Interviewer: The target is a putative 4-hydroxy-4-methyl-2-oxoglutarate aldolase, possibly just one domain of it, and the binder is an 86-residue minibinder.

Target sequence: MNSPGWRRNPSPAASADSLVDSLRGLAVSLLSDNMARISGAVGLRPFHDGTPLTGTAVTVRTRAGDNLAIYRAFAFCRPGDVLVVDGGGALDQALMGDIMTRYAESAGLAGVVLDGAIRDVAEIRRRGFPVYARGVVHRGPHKNGPGEINVPVSVGGMVVSPGDLVVGDEDGVLAIPPADAEAVIAGARAQAEKEAAALAAIAEGRYDLSWVEPHAQGRMAG

Starting design: LHINILSMDALRKLSREELYEMLEEIDEQRDEVEEAAEKAHKYVRKNNKDPGEIEKADILIDFIELFLDELLDDQEEDIREVLAAM

Predicted complex (target, then binder):
Amino acid sequence: MNSPGWRRNPSPAASADSLVDSLRGLAVSLLSDNMARISGAVGLRPFHDGTPLTGTAVTVRTRAGDNLAIYRAFAFCRPGDVLVVDGGGALDQALMGDIMTRYAESAGLAGVVLDGAIRDVAEIRRRGFPVYARGVVHRGPHKNGPGEINVPVSVGGMVVSPGDLVVGDEDGVLAIPPADAEAVIAGARAQAEKEAAALAAIAEGRYDLSWVEPHAQGRMAG
Amino acid sequence: LHINILSMDALRKLSREELYEMLEEIDEQRDEVEEAAEKAHKYVRKNNKDPGEIEKADILIDFIELFLDELLDDQEEDIREVLAAM
């Protein structure tokens, strides 16, 4: 049943709805700034209409060009989950297209993140269901396995564990461990307030740079 | 509906004639899958009036049809690879 390459682990308990809701509307760049700019996927981009992604990770690790484990993973998904697929970054065969992303949406998933290829991008782009991928190809997948469900995976160089909070926007995709989420959110909100105040001051002609020289001198002394 | 999937090792033991026979069977299975999906779509409309429930069922039917079609495509590719190596 749980042979190496074929593991299927139960999904972790979902994070509280209030925690997931607190992430909505926060820019990925602000969240990243409050995670020491270390976490985040590189080389994945949105292929949908730009609607932001927020949800809880269900992870899949699959052989390049094979989507059998993705089909099996739907049994582990709950409404609000994000399917996070480590396809090894391979672009020779698409792992999902229009039908599978429509099914994911129908099942109540918040979106999908694939370190691999997709197809049917004209159809996907017109919809609000979030789809992040490394690239596009026309060729369909194999269905041989192996693949594992709810194991730690790597997508775009970012480690994602089952149950991590996944956030995406036009700048990319970020995964946040639930244990860090409250602190990251608080930092991002405080930064957003400072940025809003600065923009208001600029619009009124009041923003000045007098803070810059004392700050620079502090760095030189310290 | 009977879909028989053989490994590459099993396929390599078959004759050219048997492999072509399997390709014909795959074509027939594709027709059966399409027909089954069509009947299922008609059944959903006959037995449901809620547009949201019809859409969810149609998506599920399309999802299952895609899975079966991709499985048959994968098998056909394997058969043609073995034939090409003969």

Where do they meet?

Designer: The binder's third helix lies across a largely hydrophobic helical patch, including target Y71, F74, I99, M100 and Y103, and reaches more polar loops around target R119 and P141 to N144. All structures and binding outcomes here are computed predictions, not measurements.

Interviewer: The first candidate changes the binder's F to G at position 63, F to Y at 67 and D to S at 74. What do the originals touch?

Designer: F63 nestles against target Y71, F74, M100 and Y103, F67 meets target Y71 and K143, and D74 hydrogen-bonds to target H142 and the K143 backbone. Predicted affinity falls sharply, and no reliable pose emerges. Glycine removes a large ring and destabilizes helices, making it a likely suspect.

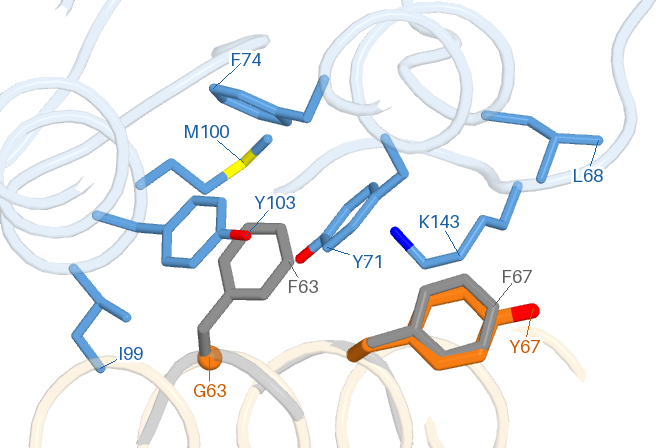
F to G at 63 and F to Y at 67, overlaid on the earlier pose near target Y71, Y103 and K143, with old side chains gray, new ones orange and target residues blue. Here and below, any dashes link polar atoms that lie close in one sampled model; the text follows the consensus of the predictions, so the two can differ.

Interviewer: What about F to I at position 63, L to M at 71 and D to A at 74?

Designer: F63 and D74 have those same partners, while binder L71 grazes target K143. This is predicted to be severely damaging, with no trustworthy placement. Isoleucine may cover the aromatic patch poorly, and alanine's side chain cannot hydrogen-bond.

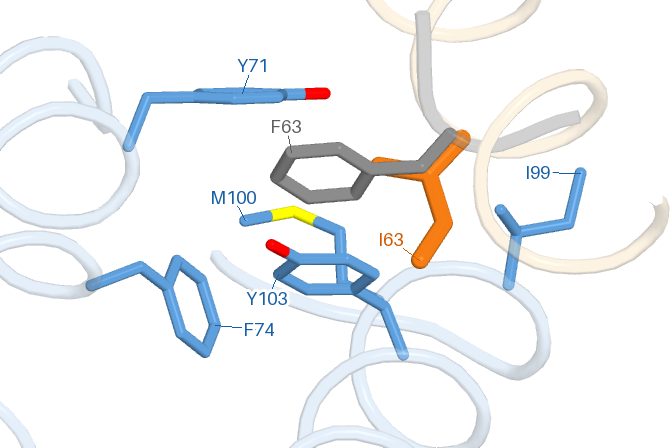
F to I at 63, overlaid on the earlier pose beside target Y71, F74, M100 and Y103.

Interviewer: And K to L at position 56, L to F at 60 and E to F at 70?

Designer: K56 brushes target S106, and L60 rests on target Y103. E70 forms salt bridges with target R119 and K143, hydrogen-bonds to target Y71 and touches target P141. The candidate comes out far behind in the prediction, without a dependable pose. Phenylalanine at 70 probably leaves those positive charges unpartnered.

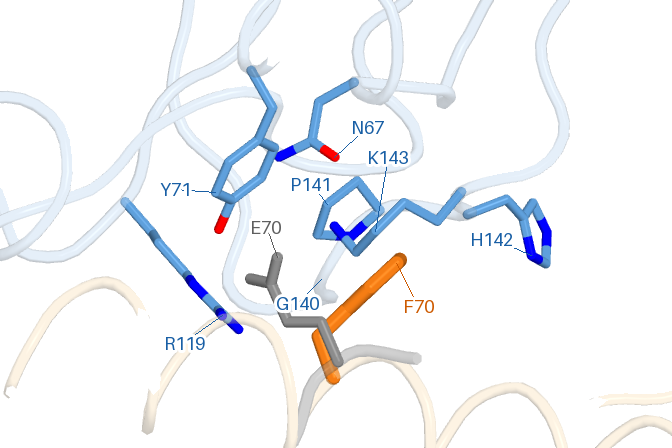
E to F at 70, overlaid on the earlier pose near target Y71, R119 and K143.

Interviewer: Take F to L at position 67, D to Y at 74 and E to H at 77.

Designer: F67 lies against target Y71 and K143, D74 bonds to the target's H142 loop, and E77 only skims that histidine. The predicted effect is strongly negative, and the pose is uncertain. Losing the ring at 67 or crowding the loop at 74 could explain it.

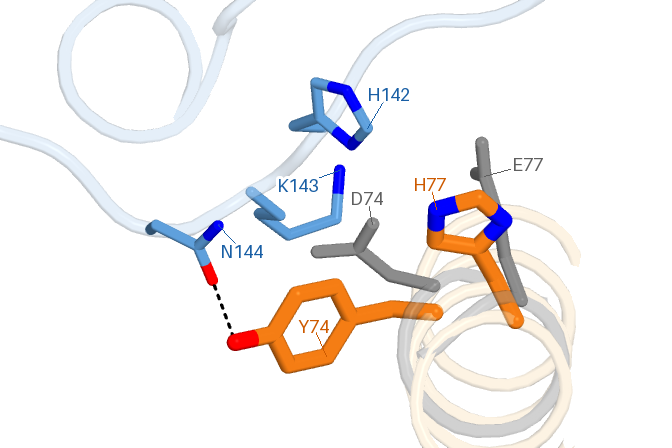
D to Y at 74 and E to H at 77 beside target H142, K143 and N144.

Interviewer: How about L to A at position 66, F to N at 67 and E to L at 70?

Designer: L66 touches target I99, F67 covers target Y71, and E70 pairs with target R119 and K143. This underperforms badly in silico, with no convincing complex. Removing both an aromatic surface and a complementary charge seems the likeliest cause.

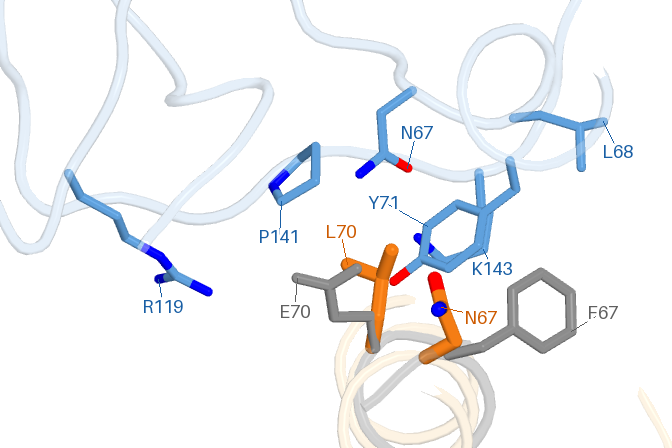
E to L at 70 and F to N at 67, overlaid on the earlier pose near target Y71, R119 and K143.

Interviewer: Suppose we change I to T at position 59, L to N at 60 and E to Q at 77.

Designer: I59 sits against target R102, Y103 and S106, L60 shares that tyrosine, and E77 lightly touches target H142. Predicted affinity drops steeply, leaving the binder's placement unresolved. Polar replacements at 59 and 60 probably strip hydrophobic cover from target Y103.

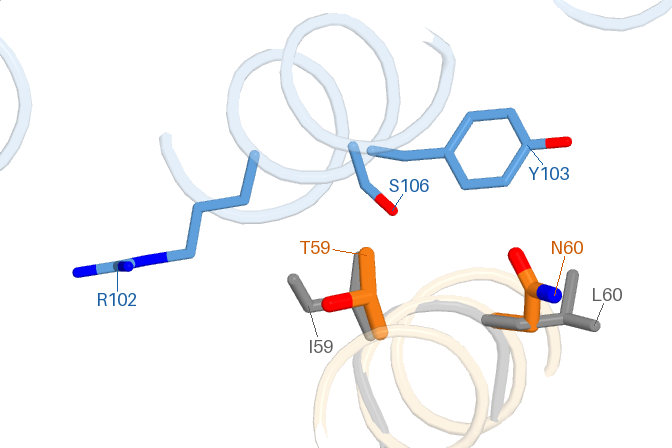
I to T at 59 and L to N at 60, overlaid on the earlier pose by target R102, Y103 and S106.

Interviewer: What happens with F to Y at position 63, F to N at 67 and L to E at 71?

Designer: Both binder phenylalanines contact target Y71, and binder L71 is at the fringe of target K143. The predicted effect is heavily negative, with no credible pose. A hydroxyl at 63 may suit its nonpolar surroundings poorly, but losing the ring at 67 could be enough.

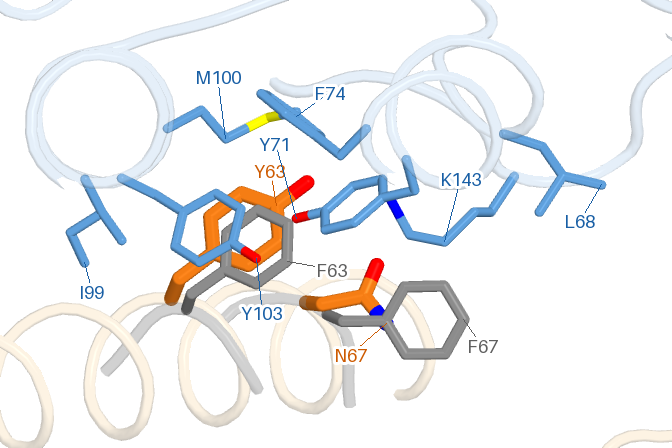
F to Y at 63 and F to N at 67, overlaid on the earlier pose near target Y71, F74 and Y103.

Interviewer: Consider L to N at position 60, D to T at 62 and D to E at 74.

Designer: L60 leans on target Y103, D62 scarcely reaches target I99, and D74 bonds to target H142 and the K143 backbone. The candidate comes out behind in the prediction. N60 only grazes target Y103, while T62 settles against target I99. The longer E74 bonds to target H142 and N144 but loses the backbone bond. The new contacts apparently fail to repay the losses.

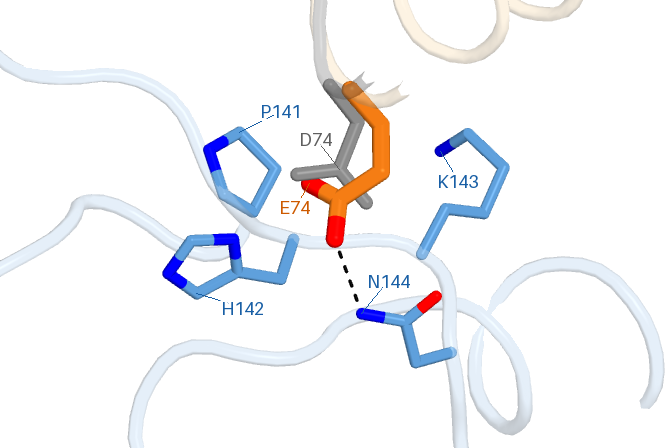
D to E at 74 beside target H142, K143 and N144.

Interviewer: And L to M at position 60, F to I at 67 and D to E at 74?

Designer: The originals contact target Y103, target Y71 and K143, and the target's H142 loop, respectively. This is predicted to be very damaging, and no pose is reliable. The previous candidate keeps a pose with E74, so suspicion falls on the other replacements, especially the lost ring at 67.

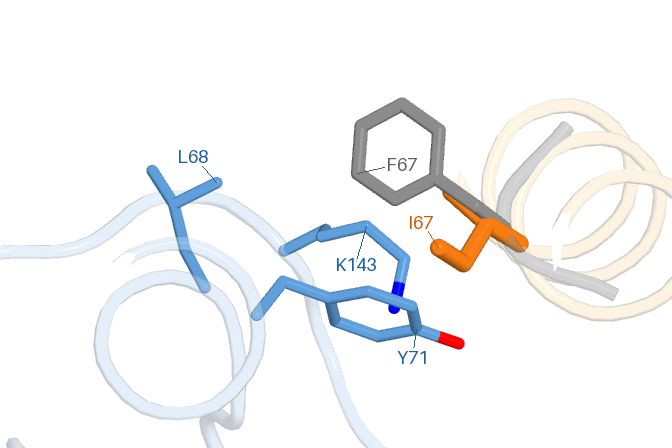
F to I at 67, overlaid on the earlier pose near target L68, Y71 and K143.

Interviewer: What of M to R at position 22, A to L at 36 and D to S at 74?

Designer: M22 and A36, on the binder's second helix, have no lasting target contact, whereas D74 bonds to the target loop. These are predicted to be tolerated, with little change, so the starting design remains the running best. R22 and L36 stay off the interface. S74 loses the bond to target H142 but keeps the one to the K143 backbone and touches both residues. Binder E77 now bonds to target H142, perhaps compensating.

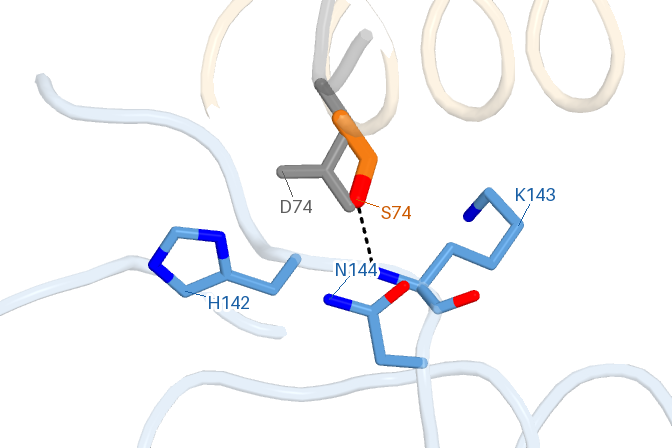
D to S at 74 beside target H142, K143 and N144.

Interviewer: Now L to A at position 66, E to Y at 77 and D to N at 78?

Designer: L66 contacts target I99, E77 skims target H142, and D78 has no consistent partner. Predicted affinity rises, and this becomes the running best, carrying all three replacements forward. A66 still touches target I99, Y77 lies against target H142, and N78 remains unengaged. Binder E70 also gains packing against target Y71. Ring contact with the histidine may help, but no replacement is isolated.

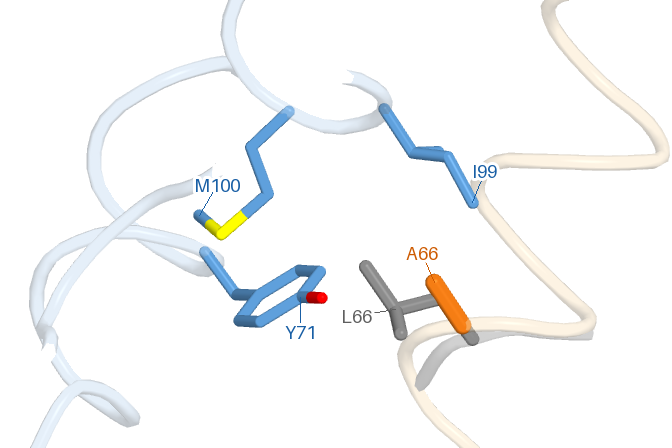
L to A at 66 near target Y71, I99 and M100.

Interviewer: From there, what about I to F at position 59, E to K at 70 and Y to I at 77?

Designer: I59 touches target Y103 and S106, Y77 meets target H142, and E70 bonds to target N67 and Y71 alongside its salt bridges. This falls far behind the running best in the prediction, with no secure pose. Lysine would plausibly be repelled by target R119 and K143.

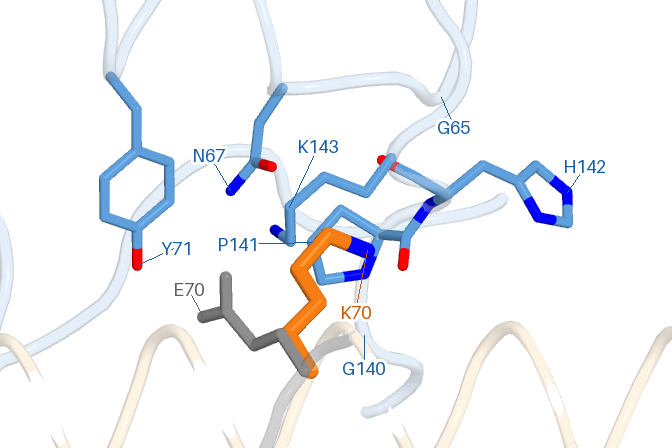
E to K at 70, overlaid on the earlier pose near target N67, Y71 and K143.

Interviewer: And I to E at position 59, F to M at 63 and Y to W at 77?

Designer: I59 and F63 both contact target Y103, and Y77 rests on target H142. Predicted affinity falls a long way, and the placement is unreliable. A charge at 59 and a flexible chain instead of a ring at 63 may both disrupt the hydrophobic fit.

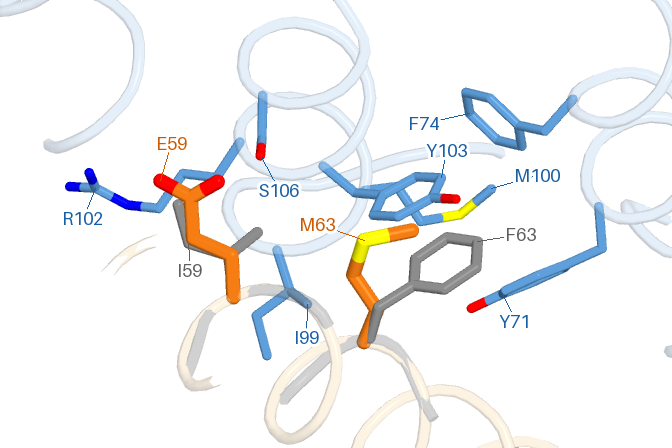
F to M at 63 and I to E at 59, overlaid on the earlier pose near target F74, M100 and Y103.

Interviewer: Take Y to E at position 43, N to T at 48 and F to Y at 67.

Designer: Y43, in the binder's second helix, and N48, in a loop, make no regular target contact. F67 lies against target Y71 and K143. The predicted effect is roughly neutral, so the running best stands. E43 and T48 stay uninvolved, and binder Y67 keeps both partners, presumably because the ring survives. Binder E70 loses its salt bridge to target R119 without an evident net cost.

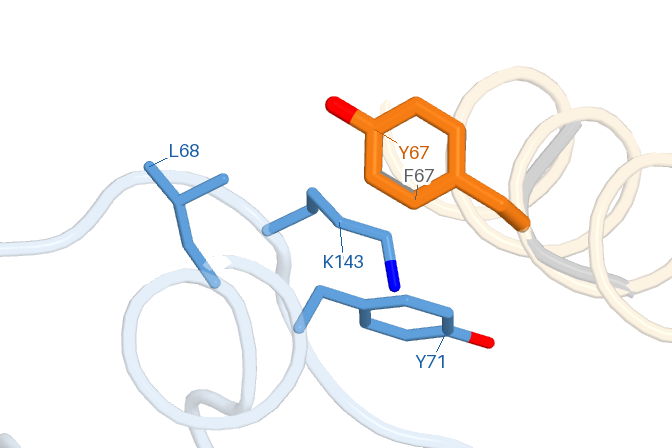
F to Y at 67 beside target L68, Y71 and K143.

Interviewer: How about I to H at position 59, E to I at 70 and D to L at 74?

Designer: I59 meets target Y103 and S106, while E70 and D74 make polar bonds around target K143. The candidate greatly underperforms in silico, lacking a believable pose. Hydrophobic side chains at 70 and 74 cannot supply those bonds, a likely cause.

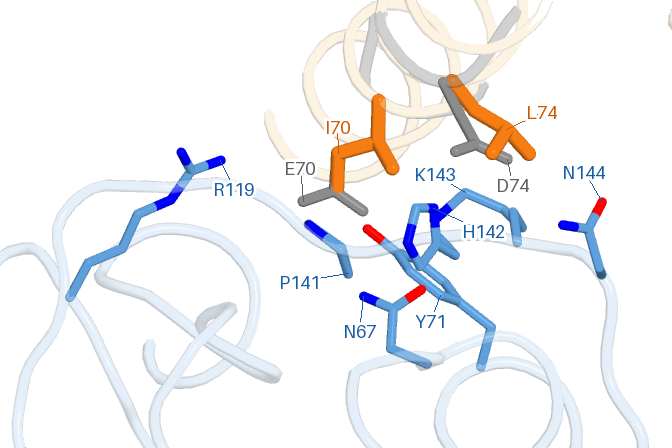
E to I at 70 and D to L at 74, overlaid on the earlier pose near target R119, H142 and K143.

Interviewer: What about A to Q at position 66, F to Y at 67 and D to S at 74?

Designer: A66 touches target I99, F67 meets target Y71 and K143, and D74 bonds to target H142 and the K143 backbone. The set is predicted to be advantageous and becomes the running best. Q66 and binder Y67 keep those partners, and S74 retains the backbone bond while touching target H142 and K143. Binder N78 gains a hydrogen bond to target N144, though E70 loses its packing on target Y71. The replacements at 67 and 74 each appear in neutral candidates, so Q66 or the combination may be responsible.

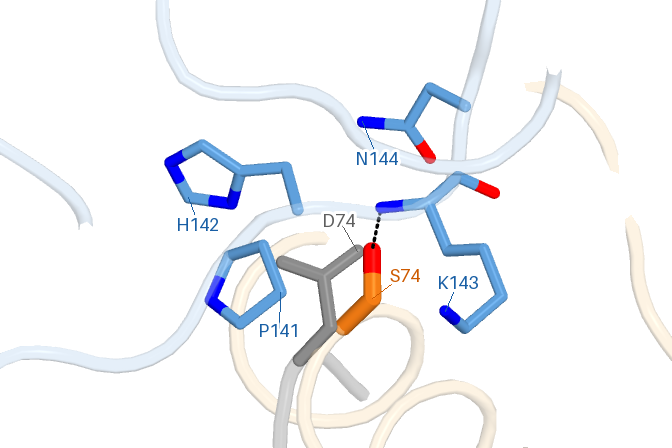
D to S at 74 near target P141, H142, K143 and N144.

Interviewer: On that design, what of K to S at position 56, I to Y at 59 and Y to V at 67?

Designer: K56 brushes target S106, I59 contacts target R102, Y103 and S106, and binder Y67 covers target Y71 and K143. The predicted effect is sharply negative, with the pose in doubt. Tyrosine may fit poorly at 59, and valine offers much less surface at 67.

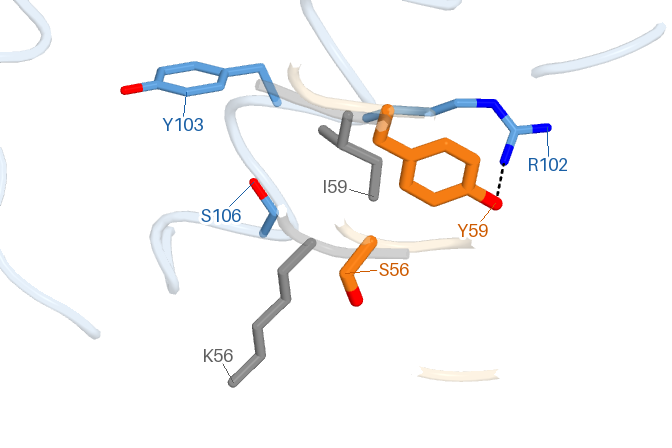
I to Y at 59 and K to S at 56 beside target R102, Y103 and S106.

Interviewer: And Y to R at position 67, E to Q at 70 and N to D at 78?

Designer: Binder Y67 rests on target Y71 and K143, E70 pairs with target R119 and K143, and N78 bonds to target N144. Predicted affinity plunges, and no dependable complex forms. Adding a positive charge while removing a negative one near target K143 probably hurts.

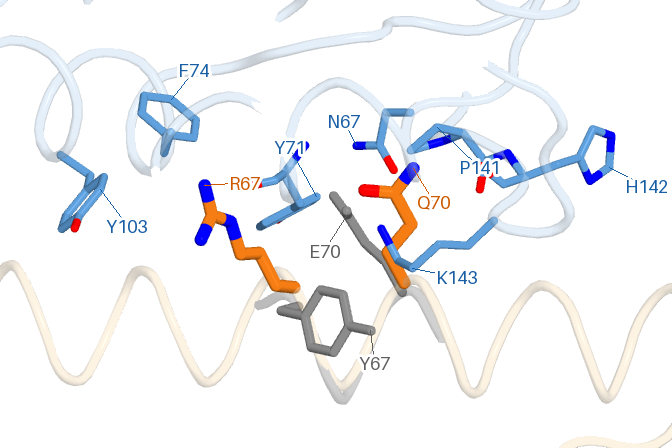
Y to R at 67 and E to Q at 70, overlaid on the earlier pose near target Y71, P141 and K143.

Interviewer: Which design is best overall?

Designer: The one carrying Q66, Y67, S74, Y77 and N78. It far outperforms the start in silico, with a confidently modelled interface.

Final design: LHINILSMDALRKLSREELYEMLEEIDEQRDEVEEAAEKAHKYVRKNNKDPGEIEKADILIDFIEQYLDELLDSQEYNIREVLAAM

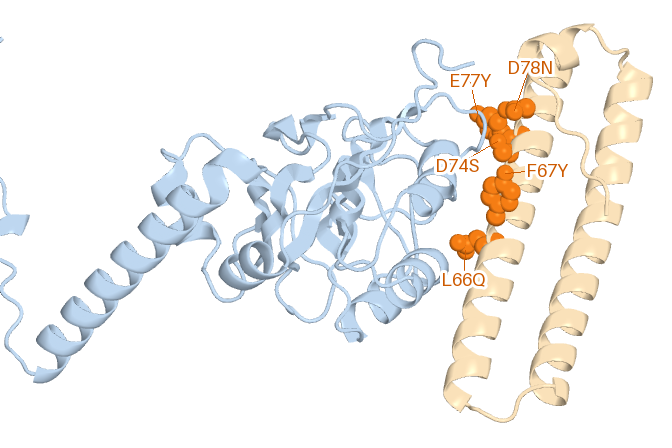
The final complex, with the target pale blue, the binder pale orange and side chains that differ from the start as orange spheres.

Interviewer: What does this target want from a binder?

Designer: Replacements come in groups here, so individual preferences are inferences. The predictions favor a helix with hydrophobic I59 and L60 by target Y103, F63 in the aromatic patch, and phenylalanine or tyrosine at 67 against target Y71 and K143. They favor glutamate at 70, facing target R119 and K143, and a small polar serine or aspartate at 74, bonding to the K143 backbone. Position 66 is more permissive, while Y77 and N78 extend contact to target H142 and N144. The predictions argue against replacing I59 or F63, losing the ring at 67, neutralizing or reversing the charge at 70, and putting bulky or nonpolar side chains at 74.